User: The target is vacuolar protein sorting-associated protein 8 homolog, from Clupeocephala.

Target sequence: MVENSDFTPSQVLEFLCSPDDDSRHTERQQVLLELLQVGGVVQFDEGRLLGLAEKAEFYQICEFLYEQKHLYDKILDCYLRDPLRKEEIFNYIHNLLSMPGYSSEEKHCVWDKALLHIAELVTLDPAKSADLVAMHFPEEVRPIITRLQSLSVCVSLYLCLSFSLFRQ

Starting minibinder: MLEDFMKATDNVAEALKSGEADLKELKDLFKDLVNAYKDLVKDAGEDSKKEKKALKKALYNNLKNDKDAIKALEEVFKEFV

Backbone model:
């Protein structure tokens, strides 16, 4: 709810998105996210807000807006671009593939995006990458291994896959 | 080449899970894995020194708390370039 008639909701949001001081970046993002979650921004163009959030590198705001549109592969992109939350990408993928509230097409769209970035995921955490493949797409092990361009990435992934499969 | 590496890796993983392999058996299994990897590196035309370092790092990361396996692996790397 706007409490001061001298400023529009759009002017408040533009101020919060403006990068005047990087040291307050996390604070500004959190304030904006809280305003969006309680429905306090009633007269703001979501497309414009998304553009401002992307410029401000407010990836949690982008995620909130993409979730409203069911663009789950775009949410994966938000995790990849966010240096503070990049490792959370594995939990995001696992939860989406495991939960019944997502269509088969939505799950495959996210998995296809993850496969496009598989070398980066393996480099980030080969054990978690192996867990995702083994749990959700064990039949994809051979195609993934042959797709990797770096021998060291391929080896670290397969070692984790093999040791994981025999640990149980 | 790749299939040989994958099989050799699986053989090591099975031996480690079972706990029944002695030091000699672990060394032989690691020798098989290292040799299969060397063949794979040669076939790919990659730098053998760089790829040996990468294999070593990946193996130690997967063996963190198994002292007998680490000892076997270290002895194998001393014997192979």
């Amino acid at each position: 709810m706007v409490e001061n008639s001298d400023f529009t909701p759009s002017q408040v949001l533009e101020f919060l998105c403006s990068p005047d001081d990087d040291s307050r970046h996390t604070e500004r993002q959190q304030v904006l996210l809280e305003l969006l979650q309680v429905g306090g921004v009633v007269q703001f163009d979501e497309g414009r807000l998304l553009g401002l959030a992307e410029k401000a590198e407010f990836y949690q705001i982008c995620e909130f807006l993409y979730e409203q549109k069911h663009l789950y592969d775009k949410i994966l992109d938000c995790y990849l671009r966010d240096p503070l939350r990049k490792e959370e990408i594995f939990n995001y993928i696992h939860n989406l593939l495991s939960m019944p509230g997502y269509s088969s097409e939505e799950k495959h769209c996210v998995w296809d995006k993850a496969l496009l970035h598989i070398a980066e995921l393996v480099t980030l955490d080969p054990a978690k990458s192996a867990d995702l493949v083994a749990m959700h797409f064990p039949e994809e092990v051979r195609p993934i291994i042959t797709r990797l361009q770096s021998l060291s990435v391929c080896v670290s992934l397969y070692l984790c896959l093999s040791f994981s499969l025999f640990r149980q | 080449m790749l299939e040989d590496f994958m099989k050799a890796t699986d053989n090591v993983a099975e031996a480690l899970k079972s706990g029944e392999a002695d030091l000699k058996e672990l060394k032989d299994l690691f020798k098989d894995l290292v040799n299969a990897y060397k063949d794979l590196v040669k076939d790919a035309g990659e730098d053998s020194k760089k790829e040996k370092k990468a294999l070593k790092k990946a193996l130690y990361n997967n063996l963190k708390n198994d002292k007998d396996a680490i000892k076997a692996l270290e002895e194998v790397f001393k014997e192979f370039v």

Expert: All structures and binding changes discussed here are computed predictions, with no laboratory measurement behind them.

User: What does Y37V+L55V do to the binder?

Expert: Predicted affinity holds level, so the starting design remains the reference, the design that changes are made on and compared with. In helix 2, Y37 rests against target L151 and V155, while the smaller V37 has no lasting contact. In helix 3, V55 meets V155 more fully than leucine does, and binder F5 and E51 gain contacts, which may compensate.

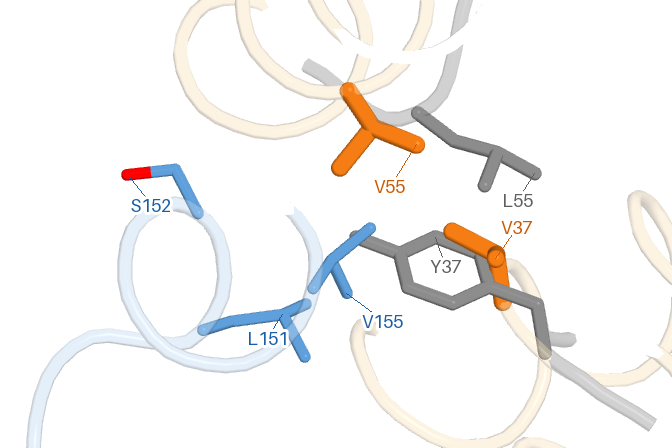
L55V and Y37V beside target L151, S152 and V155, with old side chains gray, new ones orange and target residues blue. Throughout, dashed lines are the polar contacts of just the one model drawn; the discussion ignores those that don't recur across predictions.

User: How about E14Y+N62V?

Expert: Binding is predicted to stay about the same, and the reference stands. In helix 1, Y14 only grazes target F166, which E14 lies against. In helix 3, V62 keeps the asparagine's contacts with target L159, C160 and F163, suggesting that this nonpolar patch accepts either side chain.

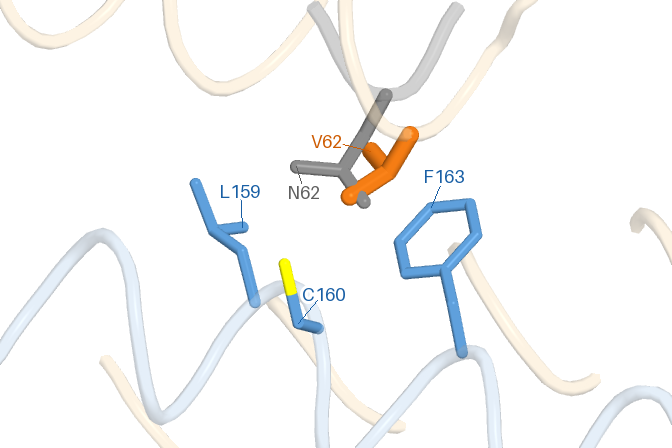
N62V with target L159, C160 and F163.

User: And E51N+L55Y?

Expert: This candidate leaves predicted affinity essentially unchanged and is not kept. Position 51, in helix 3, only brushes the target with either residue. Y55 settles against target V155, so there appears to be room for a ring. Binder F5 and E46 gain contacts while K17 loses target R167, with no net benefit.

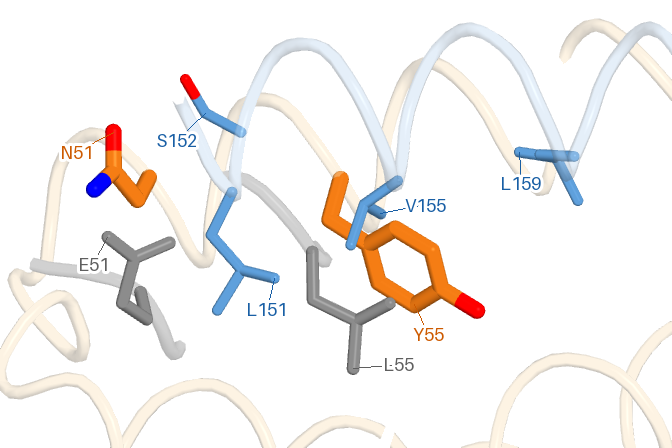
L55Y and E51N near target L151, S152, V155 and L159.

User: What happens with E14F+E51W?

Expert: Predicted affinity hardly moves, so the reference stays. F14 lies against target F166 just as glutamate does, and W51 gives up a faint touch on target L151 and S152. The added aromatic surface seems to find little to do.

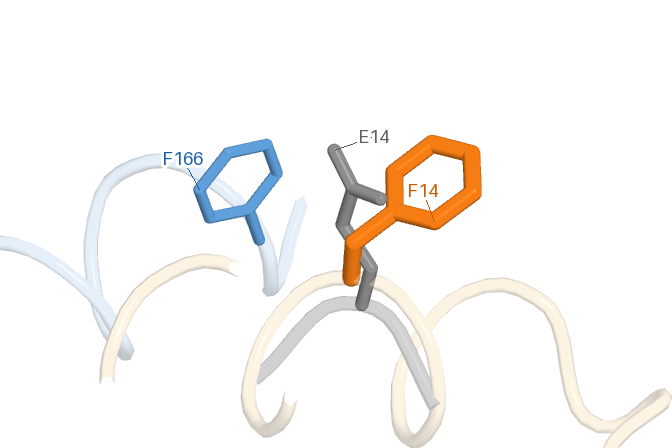
E14F next to target F166.

User: What about M6S+L16D?

Expert: The pair is predicted to weaken binding greatly. In helix 1, M6 covers target Y158 and L16 covers target F163. Neither replacement holds a contact, and the binder sits differently. Short polar side chains probably make poor partners for these rings, though the effects of the two changes cannot be separated.

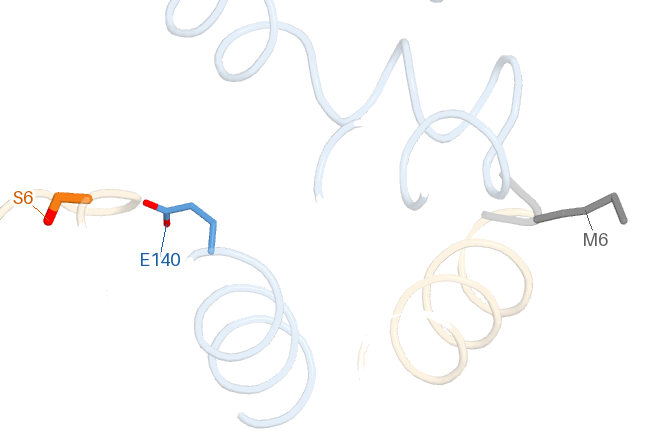
M6S near target E140, with the old binder laid onto the new pose.

User: How does L2F+A13M fare?

Expert: Predicted affinity falls. In helix 1, F2 engages target I145 and C154, which leucine only skims. However, A13 nestles among target S162, F163 and F166, and M13 loses F166. Binder T9 also loses target L159, and binder D10 loses its packing on Y158 and its hydrogen bond to S162. The longer methionine may push this stretch of helix away.

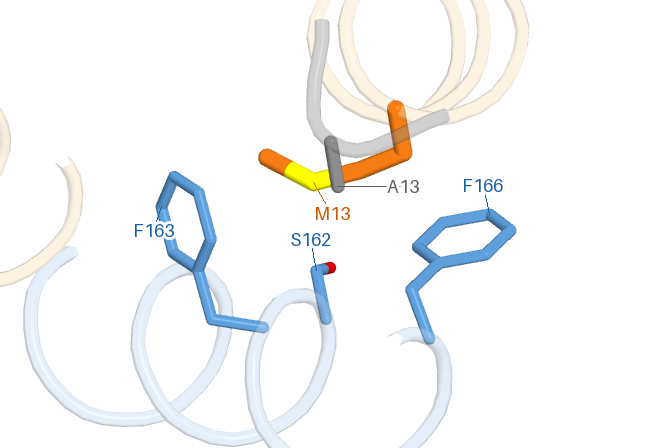
A13M among target S162, F163 and F166.

User: What comes of L2Y+E51R?

Expert: Predicted affinity falls steeply. In the reference, L2 lightly touches target I145 and C154, and E51 does the same at target L151 and S152. The candidate cannot be placed reliably on the target, and those slight contacts do not explain so large a loss.

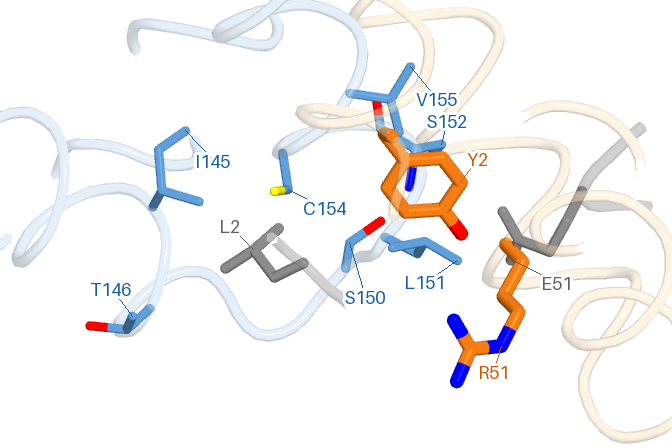
L2Y and E51R laid onto the earlier design's pose, near target I145, L151, S152 and C154.

User: And L40F+L55E?

Expert: These changes are predicted to weaken binding severely. L40, in helix 2, leans on target L151, and L55 borders target V155, but the candidate has no dependable pose. The ring might crowd L151, or the charge might suit V155 less than valine or tyrosine does.

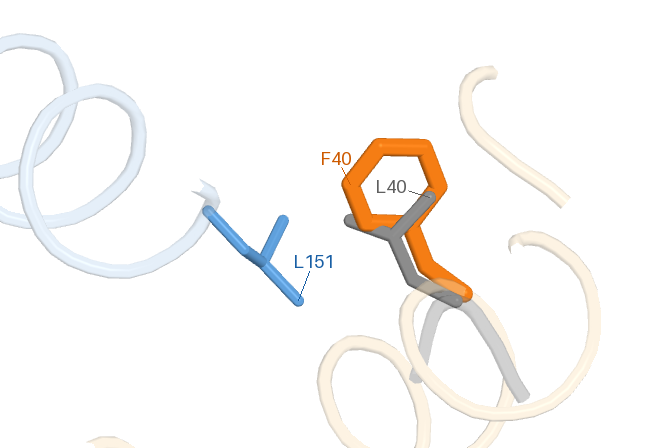
L40F laid onto the earlier design's pose, beside target L151.

User: What does T9M+L55P do?

Expert: It brings a large fall in predicted affinity. T9, in helix 1, fits against target Y158 and L159, and L55 lies at the edge of V155. The new arrangement is too uncertain to give contacts. Methionine may be too long for that spot, and proline, which lacks a backbone amide hydrogen, may disrupt helix 3.

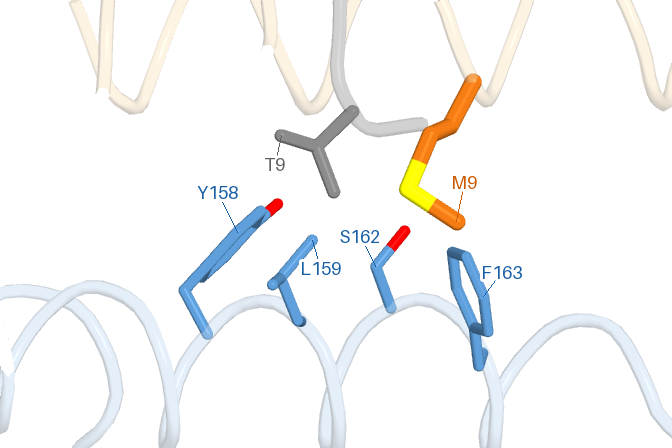
T9M laid onto the earlier design's pose, with target Y158, L159, S162 and F163.

User: How about K17V+N62Q?

Expert: This pair is predicted to strengthen binding, and it becomes the reference. In helix 1, V17 loses the lysine's hydrogen bond to the backbone of target F166 but stays against F166 and R167. Q62 retains only target F163 from the asparagine's patch. Binder F5 gains target Y158, while V12 loses F163. Removing a positive charge beside R167 may help, but neither change is tested alone.

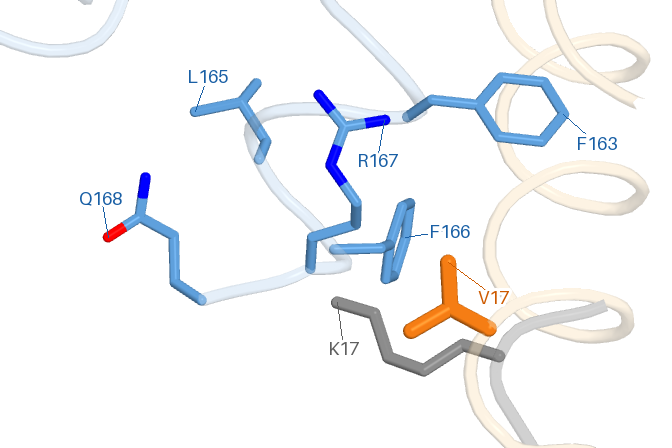
K17V near target F163, F166 and R167.

User: What happens with L16I+Y37L?

Expert: Predicted affinity rises, so both changes join K17V+N62Q in the reference. I16 keeps the leucine's contact with target F163, while L37 has a lighter touch on target V155 than tyrosine. Binder E51 and A54 now meet target S152, and L55 meets V155, although F5 loses Y158. One possibility is that a smaller residue at 37 lets helix 3 settle closer, but Y37V+L55V gives no gain, so size alone is an incomplete explanation.

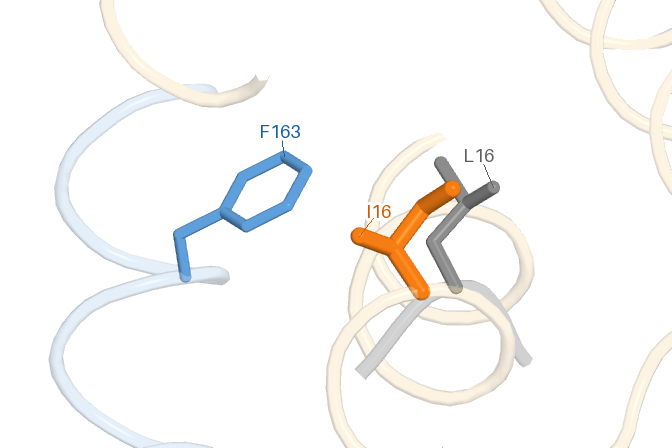
L16I beside target F163.

User: And E51K+L63V?

Expert: Binding is predicted to weaken sharply against the new reference. E51 rests on target L151 and S152, whereas K51 only grazes S150 and S152. In helix 3, V63 still reaches target F163 as leucine does, while binder M6 loses target R142. Reversing the charge at 51 may contribute, but the contact losses look modest for such a drop.

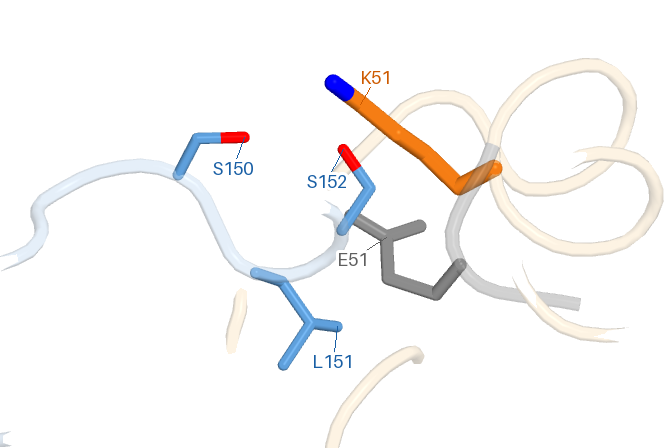
E51K with target S150, L151 and S152.

User: What about E3Q+L63W?

Expert: Predicted affinity falls far below the reference. E3, in helix 1, forms a salt bridge with target R142, and L63 touches target F163. No trustworthy placement emerges for the candidate. Neutral glutamine cannot keep the charge pair, and tryptophan may be too bulky beside F163, so either could be responsible.

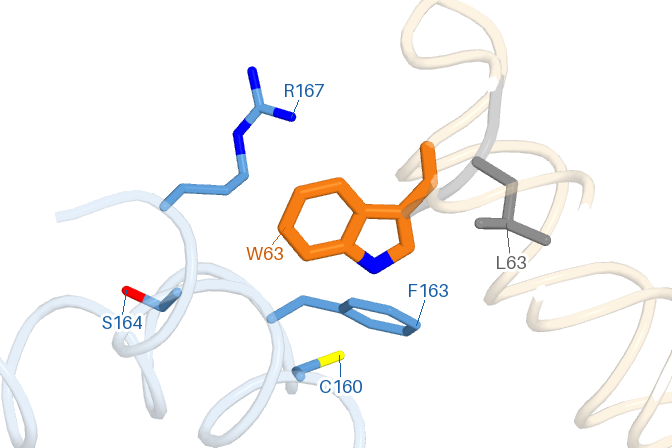
L63W near target C160, F163, S164 and R167.

User: How does E14V+Q62M fare?

Expert: It is predicted to weaken binding. V14 preserves the glutamate's contact with target F166. In the current reference, Q62 lies against target L159, C160 and F163 and hydrogen-bonds to R167, whereas M62 keeps only C160 and F163. Losing the amide plausibly matters here, although E14V may share the cost.

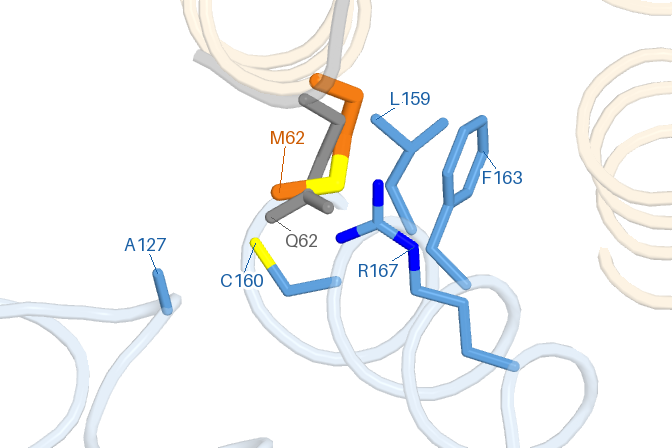
Q62M with target A127, L159, C160, F163 and R167.

User: What comes of L33F+E51K?

Expert: Predicted affinity falls heavily. L33, in helix 2, scarcely reaches target L159, and E51 sits against target L151 and S152. The candidate's position is unresolved, leaving its contacts unknown. Every candidate with lysine or arginine at 51 does much worse, which suggests that positive charge is unwelcome there, though each carries a second change.

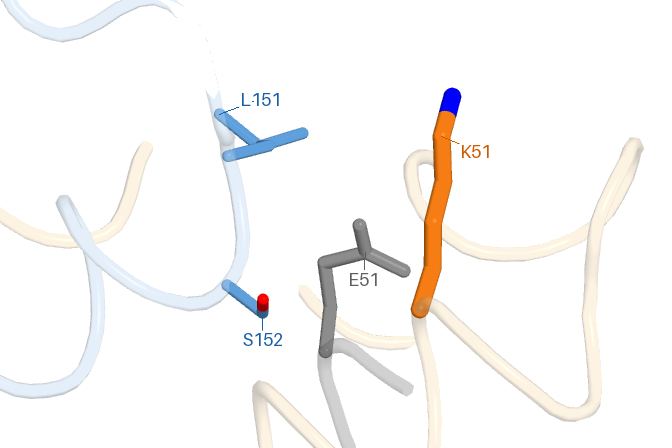
E51K laid onto the earlier design's pose, beside target L151 and S152.

User: And D10A+A54V?

Expert: The pair is predicted to weaken binding by a wide margin. D10, in helix 1, hydrogen-bonds to target Y158 and S162 and lies against Y158 and F166, while A54, in helix 3, sits on target S152. The candidate has no reliable pose, but alanine's side chain cannot make those bonds, and valine may crowd S152.

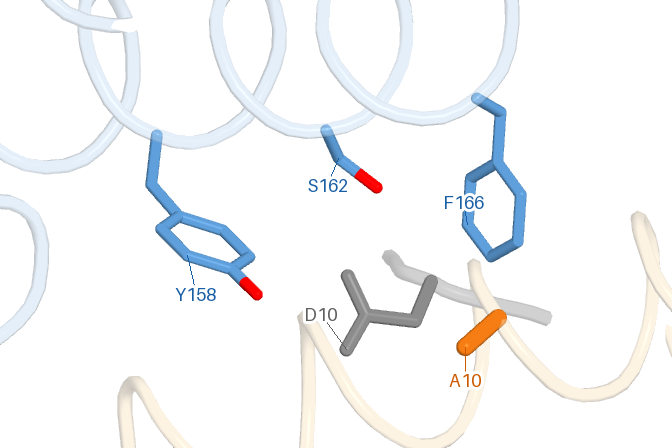
D10A laid onto the earlier design's pose, with target Y158, S162 and F166.

User: Which design is best overall?

Expert: The one carrying L16I+K17V+Y37L+N62Q, which has a confidently modelled interface and a predicted affinity far above the start.

Its sequence: MLEDFMKATDNVAEAIVSGEADLKELKDLFKDLVNALKDLVKDAGEDSKKEKKALKKALYNQLKNDKDAIKALEEVFKEFV

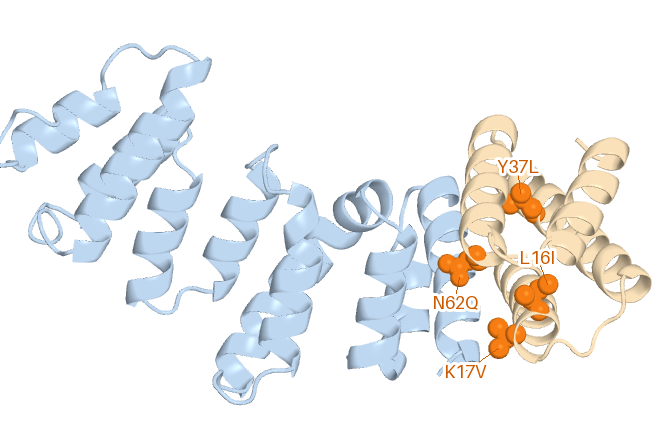
The whole final complex, with the target pale blue, the binder pale orange and side chains that differ from the start as orange spheres.

User: What does this target want from a binder?

Expert: The predictions favor compact nonpolar side chains along the target's helical face of L151, V155, Y158, L159, F163 and F166. Binder helix 1 supplies F5, M6, T9, a small A13, I16 and V17. L40 in helix 2 covers target L151, while A54, L55, A58, L59 and L63 in helix 3 run from target S152 to F163. Polar partners complete the fit: an acidic E3 for target R142, D10 for target Y158 and S162, and an amide at Q62 for target R167.

Aromatic rings at binder position 14 show no predicted benefit. The predictions disfavor positive charge at 51, short polar residues at 6 and 16, glutamate or proline at 55, extra bulk at 9, 13, 40, 54 or 63, and removal of the polar partners. Because all changes come in pairs, each of these preferences remains an inference.